# Design review: a minibinder against a TIGR02584 family CRISPR-associated protein

The target is a TIGR02584 family CRISPR-associated protein from Alteromonadales, possibly a single domain of it.

Target sequence: MKHILLSAIGSHPQLITETLYDLYAAGKPHPDEIYVITTLDSVKKLKQGLLADGQLAKFEAHYSRQAAIINDNHIWVIEDSVGRPAFDAKNAQEQIAMADFITCKVYALTSRDDVAVHASVSGGRKTMAFYLGYAMSLLGRKQDELSHVFVN

The site is mostly helical. One stretch of the target supplies I96, A99, D100, T103, C104, Y107, T110 and S111. Another supplies F130, Y131, Y134 and M136 through L139, followed by G140 and R141 in a loop.

The starting binder has 79 residues: GPEDMTDEEIIEYLKEMFKKAPKSIKLAIWAGLESMGVKVEGELTPEERKFVDKLKEKIEENPKEIIYILVDVLQLILN

Computed backbone of the complex, before any changes:
């Protein structure tokens, strides 16, 4: 069983590493792959902190975890029906696009019998977290999980 | 909210929202309508039929909960 973390997130990579710590502390598997759903205004800072500055790699080294796969194909900027990226997803048209995009991505992952999806809602936009929760409620399987990250 | 709606009111609402919904949400409405015994006009590709059938299986496990979730989502995005 391949374990996938799916995170709907803004620009702050520490929310991903806090989610990974919660998995570690709960004795749950470290993900084989990490997928991120975000907005155009957030993606550069997120990639810089998580990957280029090494916050993920430092977490994995510190807790002796194998490196999760996350590359440009795993970082999904929300797009509308014609492929235009959602800048910040605050207006009504971008909200509709976000709901549809999240639903499609959740469907794609939860259609794979060889994967278990852990969807994480974190301190991003409230509607992004809401739509991820609803998509997982509609499409999630017995092996799939939904959790939320609150800063303690 | 959907808890205050009759089955016929939910069906009518789903039919109305089907016209406005984006593609993946349109397929979710399709599954909701079929699960409530409504024949939806149109054609589905084999992949779309798999999506619809997967969601219908989920609905069968907890019909009211999943249908209410769908209505709540539609009220937020299409209003």
């Amino acid at each position: 069983m391949k374990h996938i973390l799916l995170s709907a997130i803004g620009s702050h990579p520490q929310l991903i590493t806090e989610t990974l710590y919660d998995l570690y502390a709960a004795g749950k598997p470290h993900p084989d792959e990490i997928y991120v759903i975000t907005t155009l205004d957030s993606v550069k800072k997120l990639k810089q902190g998580l990957l280029a500055d090494g916050q993920l790699a430092k977490f994995e080294a510190h807790y002796s975890r194998q490196a999760a796969i996350i590359n440009d194909n795993h970082i999904w900027v929300i797009e509308d029906s014609v492929g235009r990226p959602a800048f910040d997803a605050k207006n009504a048209q971008e909200q509709i696009a976000m709901a549809d995009f999240i639903t499609c991505k959740v469907y794609a992952l939860t259609s794979r019998d060889d994967v278990a999806v852990h969807a994480s809602v974190s301190g991003g936009r409230k509607t992004m977290a809401f739509y991820l929760g609803y998509a997982m409620s509609l499409l999630g399987r017995k092996q799939d999980e939904l959790s939320h990250v609150f800063v303690n | 909210g959907p808890e205050d709606m009759t089955d016929e009111e939910i069906i009518e609402y789903l039919k109305e929202m089907f016209k406005k919904a984006p593609k993946s949400i349109k397929l979710a409405i399709w599954a909701g309508l079929e699960s409530m015994g409504v024949k939806v006009e149109g054609e589905l590709t084999p992949e779309e039929r798999k999506f619809v059938d997967k969601l219908k299986e989920k609905i069968e496990e907890n019909p009211k909960e999943i249908i209410y979730i769908l209505v709540d989502v539609l009220q937020l995005i299409l209003n």

It meets the site through helices 2, 3 and 4 and the loop residue P22. All structures and binding outcomes here are computational predictions, not experimental observations.

## 1. K54→M

Predicted binding is reduced by K54→M. In binder helix 3, the lysine hydrogen-bonds to the side chain and backbone of target T110. Methionine cannot donate these bonds, which may matter in this baseline, but the variant has no reliable pose to confirm it.

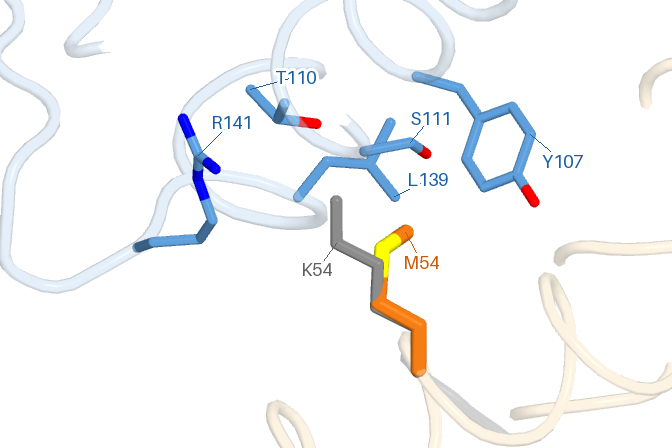
K54→M overlaid on the baseline pose near target Y107, T110 and R141, with the old side chain gray, the new one orange and target residues blue. The close-ups each come from a single predicted structure, whose polar contacts are dashed; the discussion ignores those that don't recur across predictions.

## 2. L76→I

L76→I leaves predicted binding essentially unchanged. Either side chain reaches from binder helix 4 to target F130, suggesting that this contact tolerates different branching. The baseline keeps leucine.

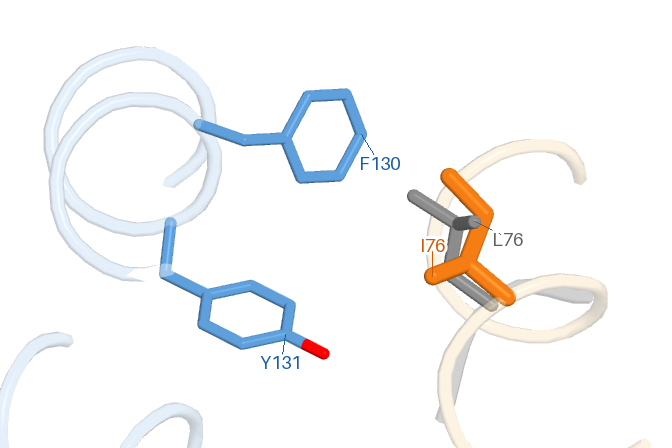
L76→I beside target F130 and Y131.

## 3. K50→I/K58→L

Together, K50→I/K58→L reduce predicted binding. In binder helix 3, K50 only grazes target Y107, while K58 rests against target L138 and hydrogen-bonds to the G140 backbone. Losing that bond is a plausible cost, but the variant cannot be placed confidently and the changes are not separated.

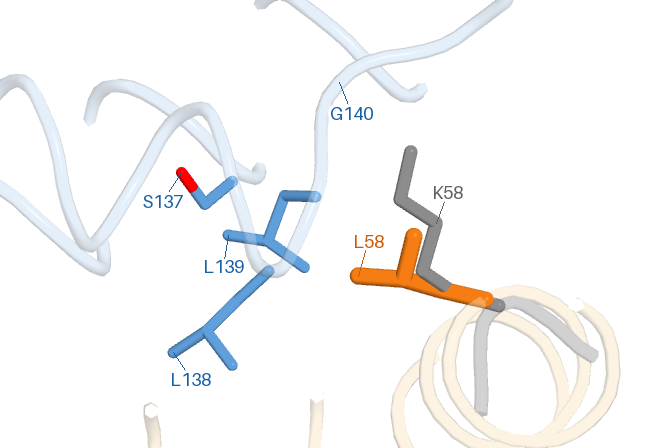
K58→L overlaid on the baseline pose beside target S137 through G140.

## 4. V73→D/I77→W

With V73→D/I77→W, predicted binding is reduced. In binder helix 4, V73 contacts target Y134, and I77 contacts target A99 and Y131. No dependable pose emerges; a charge against the aromatic surface, an oversized tryptophan or both could be responsible.

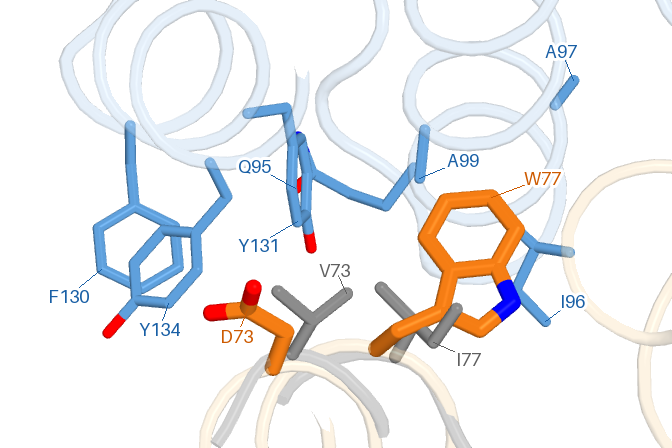
V73→D/I77→W overlaid on the baseline pose near target A99, Y131 and Y134.

## 5. F51→I/V73→R

F51→I/V73→R reduces predicted binding. The first change removes a ring in binder helix 3 that lies against target Y107 and L139. The second puts a long, charged side chain where valine meets target Y134. Either might disrupt nonpolar packing, though the variant's placement is too uncertain to tell.

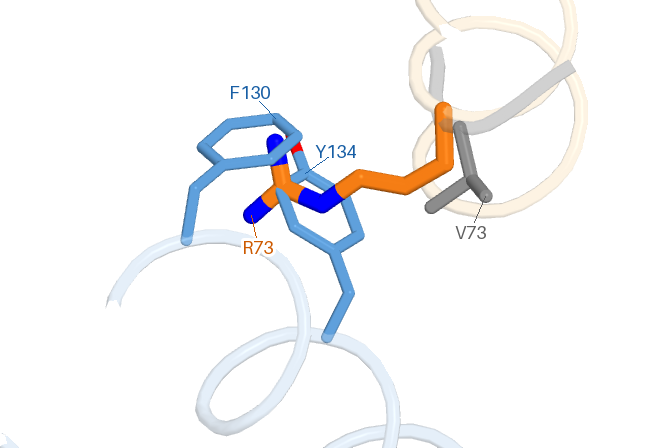
V73→R overlaid on the baseline pose near target F130 and Y134.

## 6. V73→F

Predicted binding is greatly improved by V73→F. Where valine touches only target Y134, phenylalanine reaches A99, Y131, Y134 and L138. The ring appears to fill a hydrophobic space between the site's two helical stretches.

In binder helix 2, S24 loses two hydrogen bonds to target D100 but gains contact with C104. Binder I25 picks up target A99 and a backbone hydrogen bond to D100. This variant becomes the baseline.

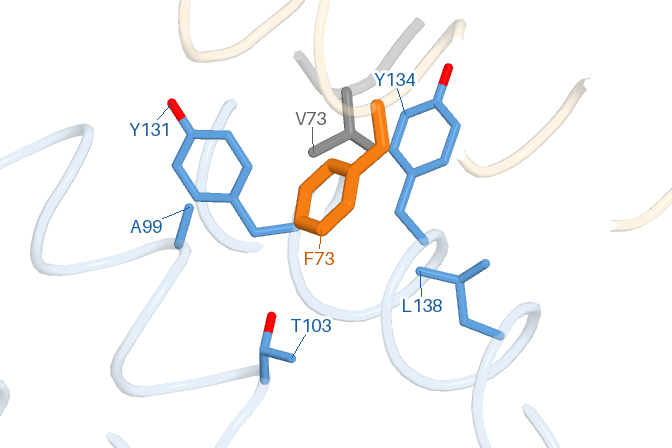
V73→F among target A99, T103, Y131, Y134 and L138.

## 7. S24→A/K54→R

After S24→A/K54→R, predicted binding is about unchanged. Alanine preserves serine's backbone hydrogen bond to target D100 and its packing against T103 and C104, so the hydroxyl seems dispensable. Arginine adds hydrogen bonds to target T110 and S111 but gives up packing against L139. The extra bonds bring no evident net benefit, and neither change is kept.

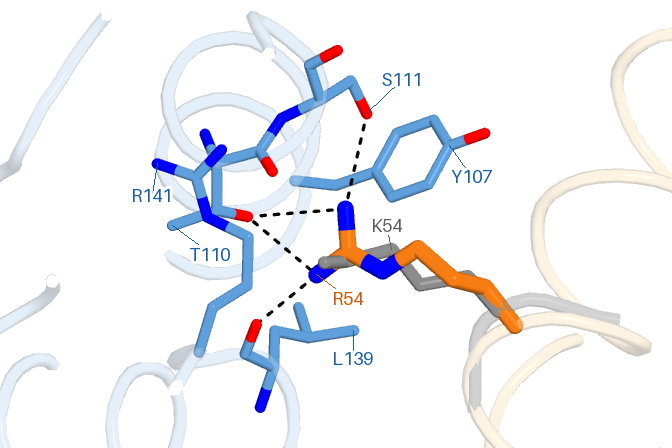
K54→R near target Y107, T110, S111, L139 and R141.

## 8. I25→T/I66→E

I25→T/I66→E sharply reduces predicted binding. Threonine trades isoleucine's packing against target A99 and D100 for another hydrogen bond to D100. Binder position 66, in helix 4, only brushes target S137 and L138 before and after, while binder K54 loses some contacts with T110 and L139. Lost nonpolar packing is a likely cause, although the new charge may contribute.

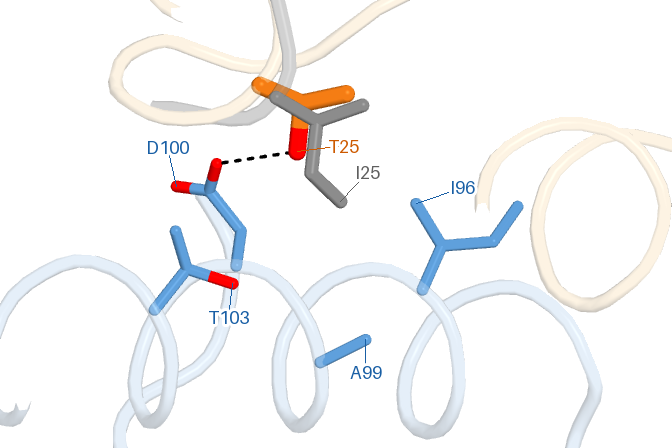
I25→T near target I96, A99, D100 and T103.

## 9. I69→Y/L76→V

Predicted binding is greatly reduced with I69→Y/L76→V. In binder helix 4, I69 covers target Y134, S137 and L138, whereas tyrosine retains only S137. Binder L76 now spans target F130, Y131 and Y134, whereas valine reaches only F130. One replacement may be too bulky and the other too short, but their separate costs are unknown.

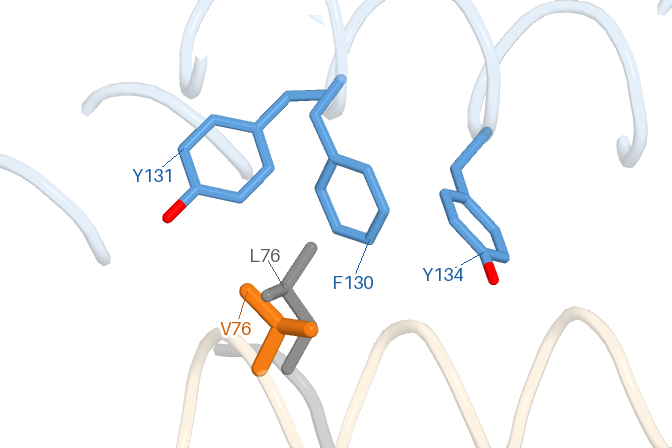
L76→V beside target F130, Y131 and Y134.

## 10. F73→I

F73→I causes a large reduction in predicted binding. Isoleucine keeps target Y134 but loses A99, Y131 and L138, returning to the pattern seen with valine. Hydrophobicity alone seems insufficient here; the position probably needs the ring's reach and flat shape.

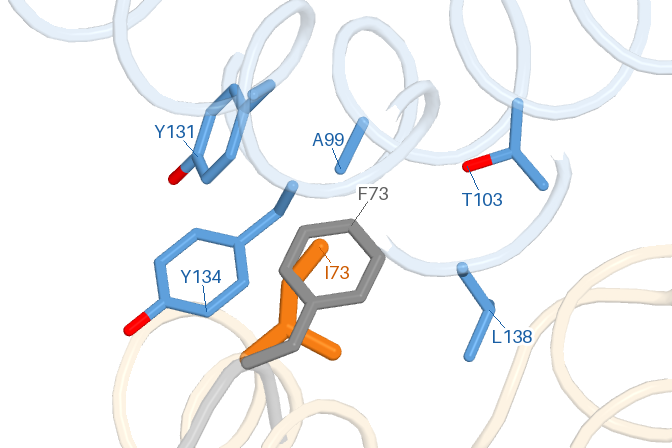
F73→I among target A99, T103, Y131, Y134 and L138.

## 11. K58→M

With K58→M, predicted binding is strongly reduced. The binder lysine donates hydrogen bonds to the backbone of target S137 and G140, while methionine instead lies against R141. Several helix 3 contacts also disappear. Backbone carbonyls at a helix end suit an ammonium group, which likely explains why a similarly long nonpolar side chain cannot substitute.

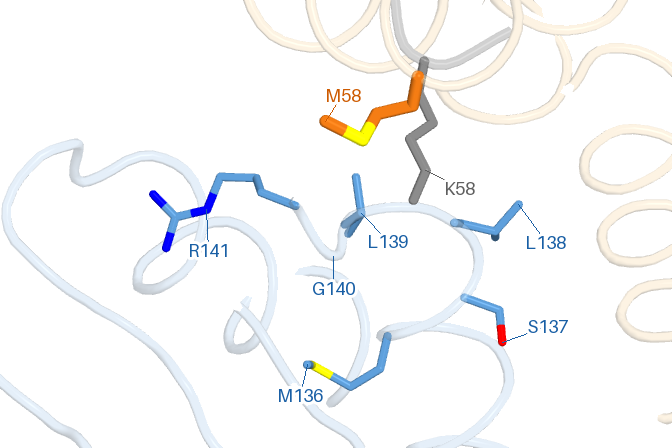
K58→M beside target M136 through R141.

## 12. I69→W/D72→M

The pair I69→W/D72→M greatly reduces predicted binding. Tryptophan merely skims target Y134, giving up isoleucine's packing there and on S137 and L138. One turn along binder helix 4, D72 also rests on Y134, but methionine finds no stable contact. As in trial 9, a large aromatic seems to fit position 69 poorly, though neither trial isolates it.

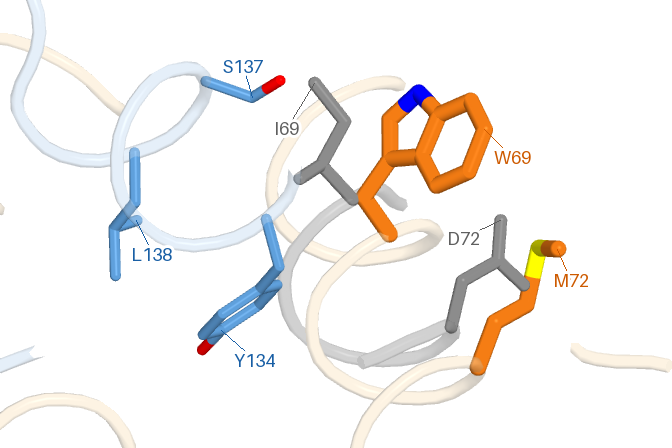
I69→W/D72→M near target Y134, S137 and L138.

## 13. K54→M

On the present baseline, K54→M improves predicted binding. Lysine hydrogen-bonds to the backbone of target T110 and L139 but sits near the positive R141. Methionine packs against target Y107, T110, S111 and R141, plausibly relieving charge repulsion. The change is carried forward.

The same change reduces predicted binding in trial 1, and the two baselines differ only at binder position 73. F73 may settle the binder so that position 54 lies nearer R141, making its charge a liability.

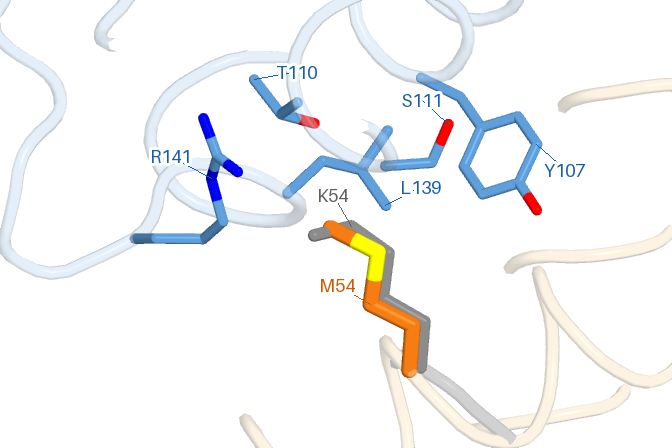
K54→M among target Y107, T110, S111, L139 and R141.

## 14. K23→P/L78→F

Predicted binding is improved with K23→P/L78→F, and both join the baseline. Binder position 23 still only grazes target D100, and position 78 still contacts target I96. Nearby, binder L76 regains target F130 and binder I77 gains I96. Proline may stabilize the beginning of helix 2, or phenylalanine may adjust helix 4 packing; this trial cannot distinguish them.

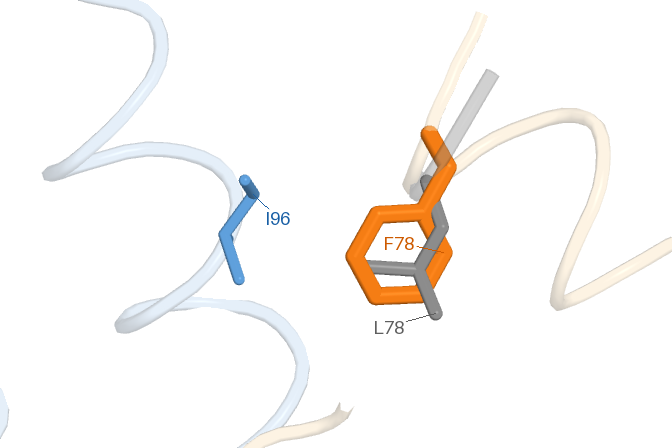
L78→F beside target I96.

## 15. F78→L

The reversal F78→L leaves predicted binding roughly unchanged. Leucine maintains contact with target I96, although binder I77 loses its own. The ring therefore seems unnecessary, which points indirectly to P23 as a contributor in trial 14. The baseline retains F78.

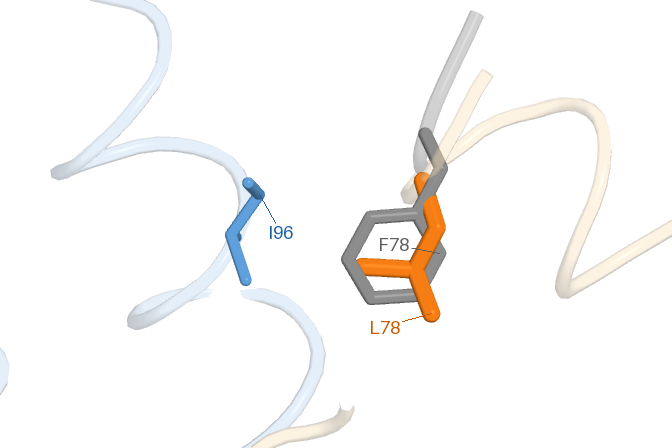
F78→L beside target I96.

## 16. F78→N

F78→N reduces predicted binding. Asparagine makes no lasting contact where phenylalanine meets target I96, and binder I77 loses target Y131. Since leucine is tolerated, this end of helix 4 appears to need a hydrophobic side chain, aromatic or otherwise.

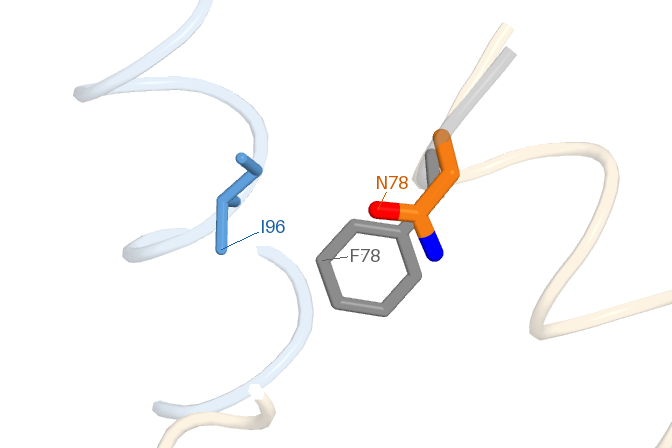
F78→N beside target I96.

## 17. F51→I

Predicted binding is reduced by F51→I alone. Phenylalanine spans target T103, Y107 and L139, while isoleucine touches only Y107. Binder E47 also loses its hydrogen bond and packing with Y107. Like F73, this ring probably serves to bridge the two helical stretches.

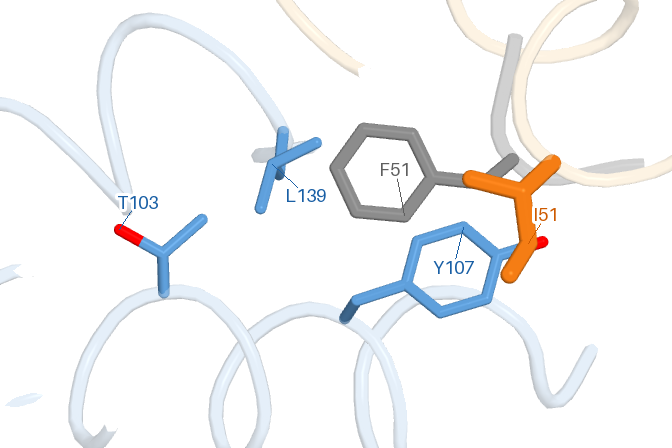
F51→I near target T103, Y107 and L139.

## 18. I66→V

With I66→V, predicted binding is effectively unchanged. Isoleucine lightly touches target S137 and L138, and valine just L138, so there is apparently little packing to lose. The baseline keeps I66.

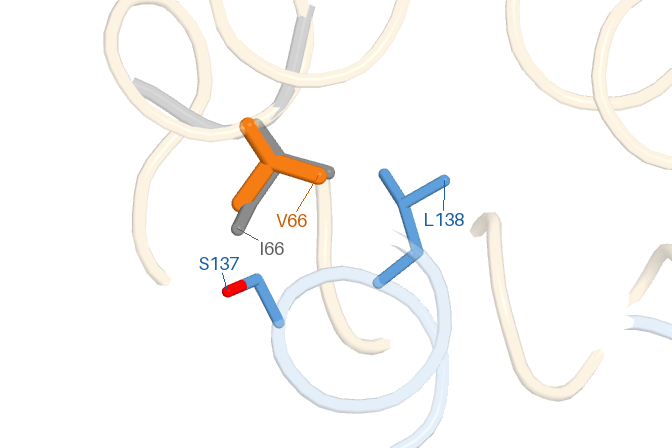
I66→V near target S137 and L138.

## The final design and what the target wants

The best design comes from trial 14: GPEDMTDEEIIEYLKEMFKKAPPSIKLAIWAGLESMGVKVEGELTPEERKFVDMLKEKIEENPKEIIYILVDFLQLIFN

It carries K23→P/K54→M/V73→F/L78→F. Its interface is confidently modelled, and predicted binding is greatly improved over the start.

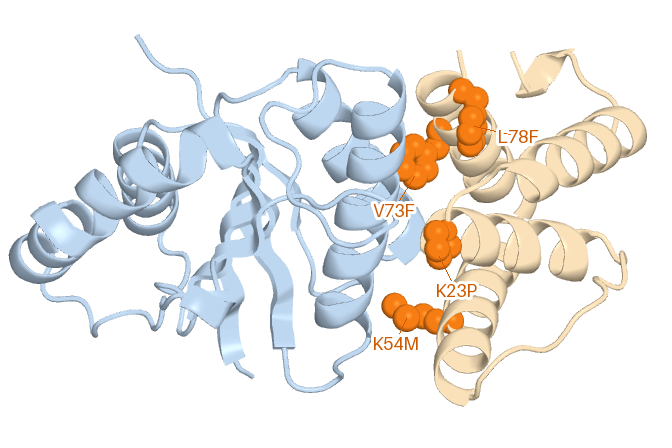
The final complex, with the target pale blue, the binder pale orange and side chains that differ from the start as orange spheres.

The predictions favor a largely hydrophobic face built around two binder rings: F73 against target A99, Y131, Y134 and L138, and F51 against target T103, Y107 and L139. Binder position 78 suits leucine or phenylalanine against target I96. Paired changes also support, less directly, keeping binder I25, I69, L76 and I77 for packing, and proline at 23.

Among polar contacts, the predictions favor binder K58 bonding to the target backbone at S137 and G140, and the model retains backbone bonds from binder positions 24 and 25 to target D100. With F73 present, methionine is preferred to lysine at binder position 54, beside target R141.

The predictions argue against smaller aliphatic residues at binder positions 51 and 73, a nonpolar residue at 58 and a small polar one at 78. Charges at 73 and large aromatics at 69 also look unfavorable, though these appear only alongside other changes.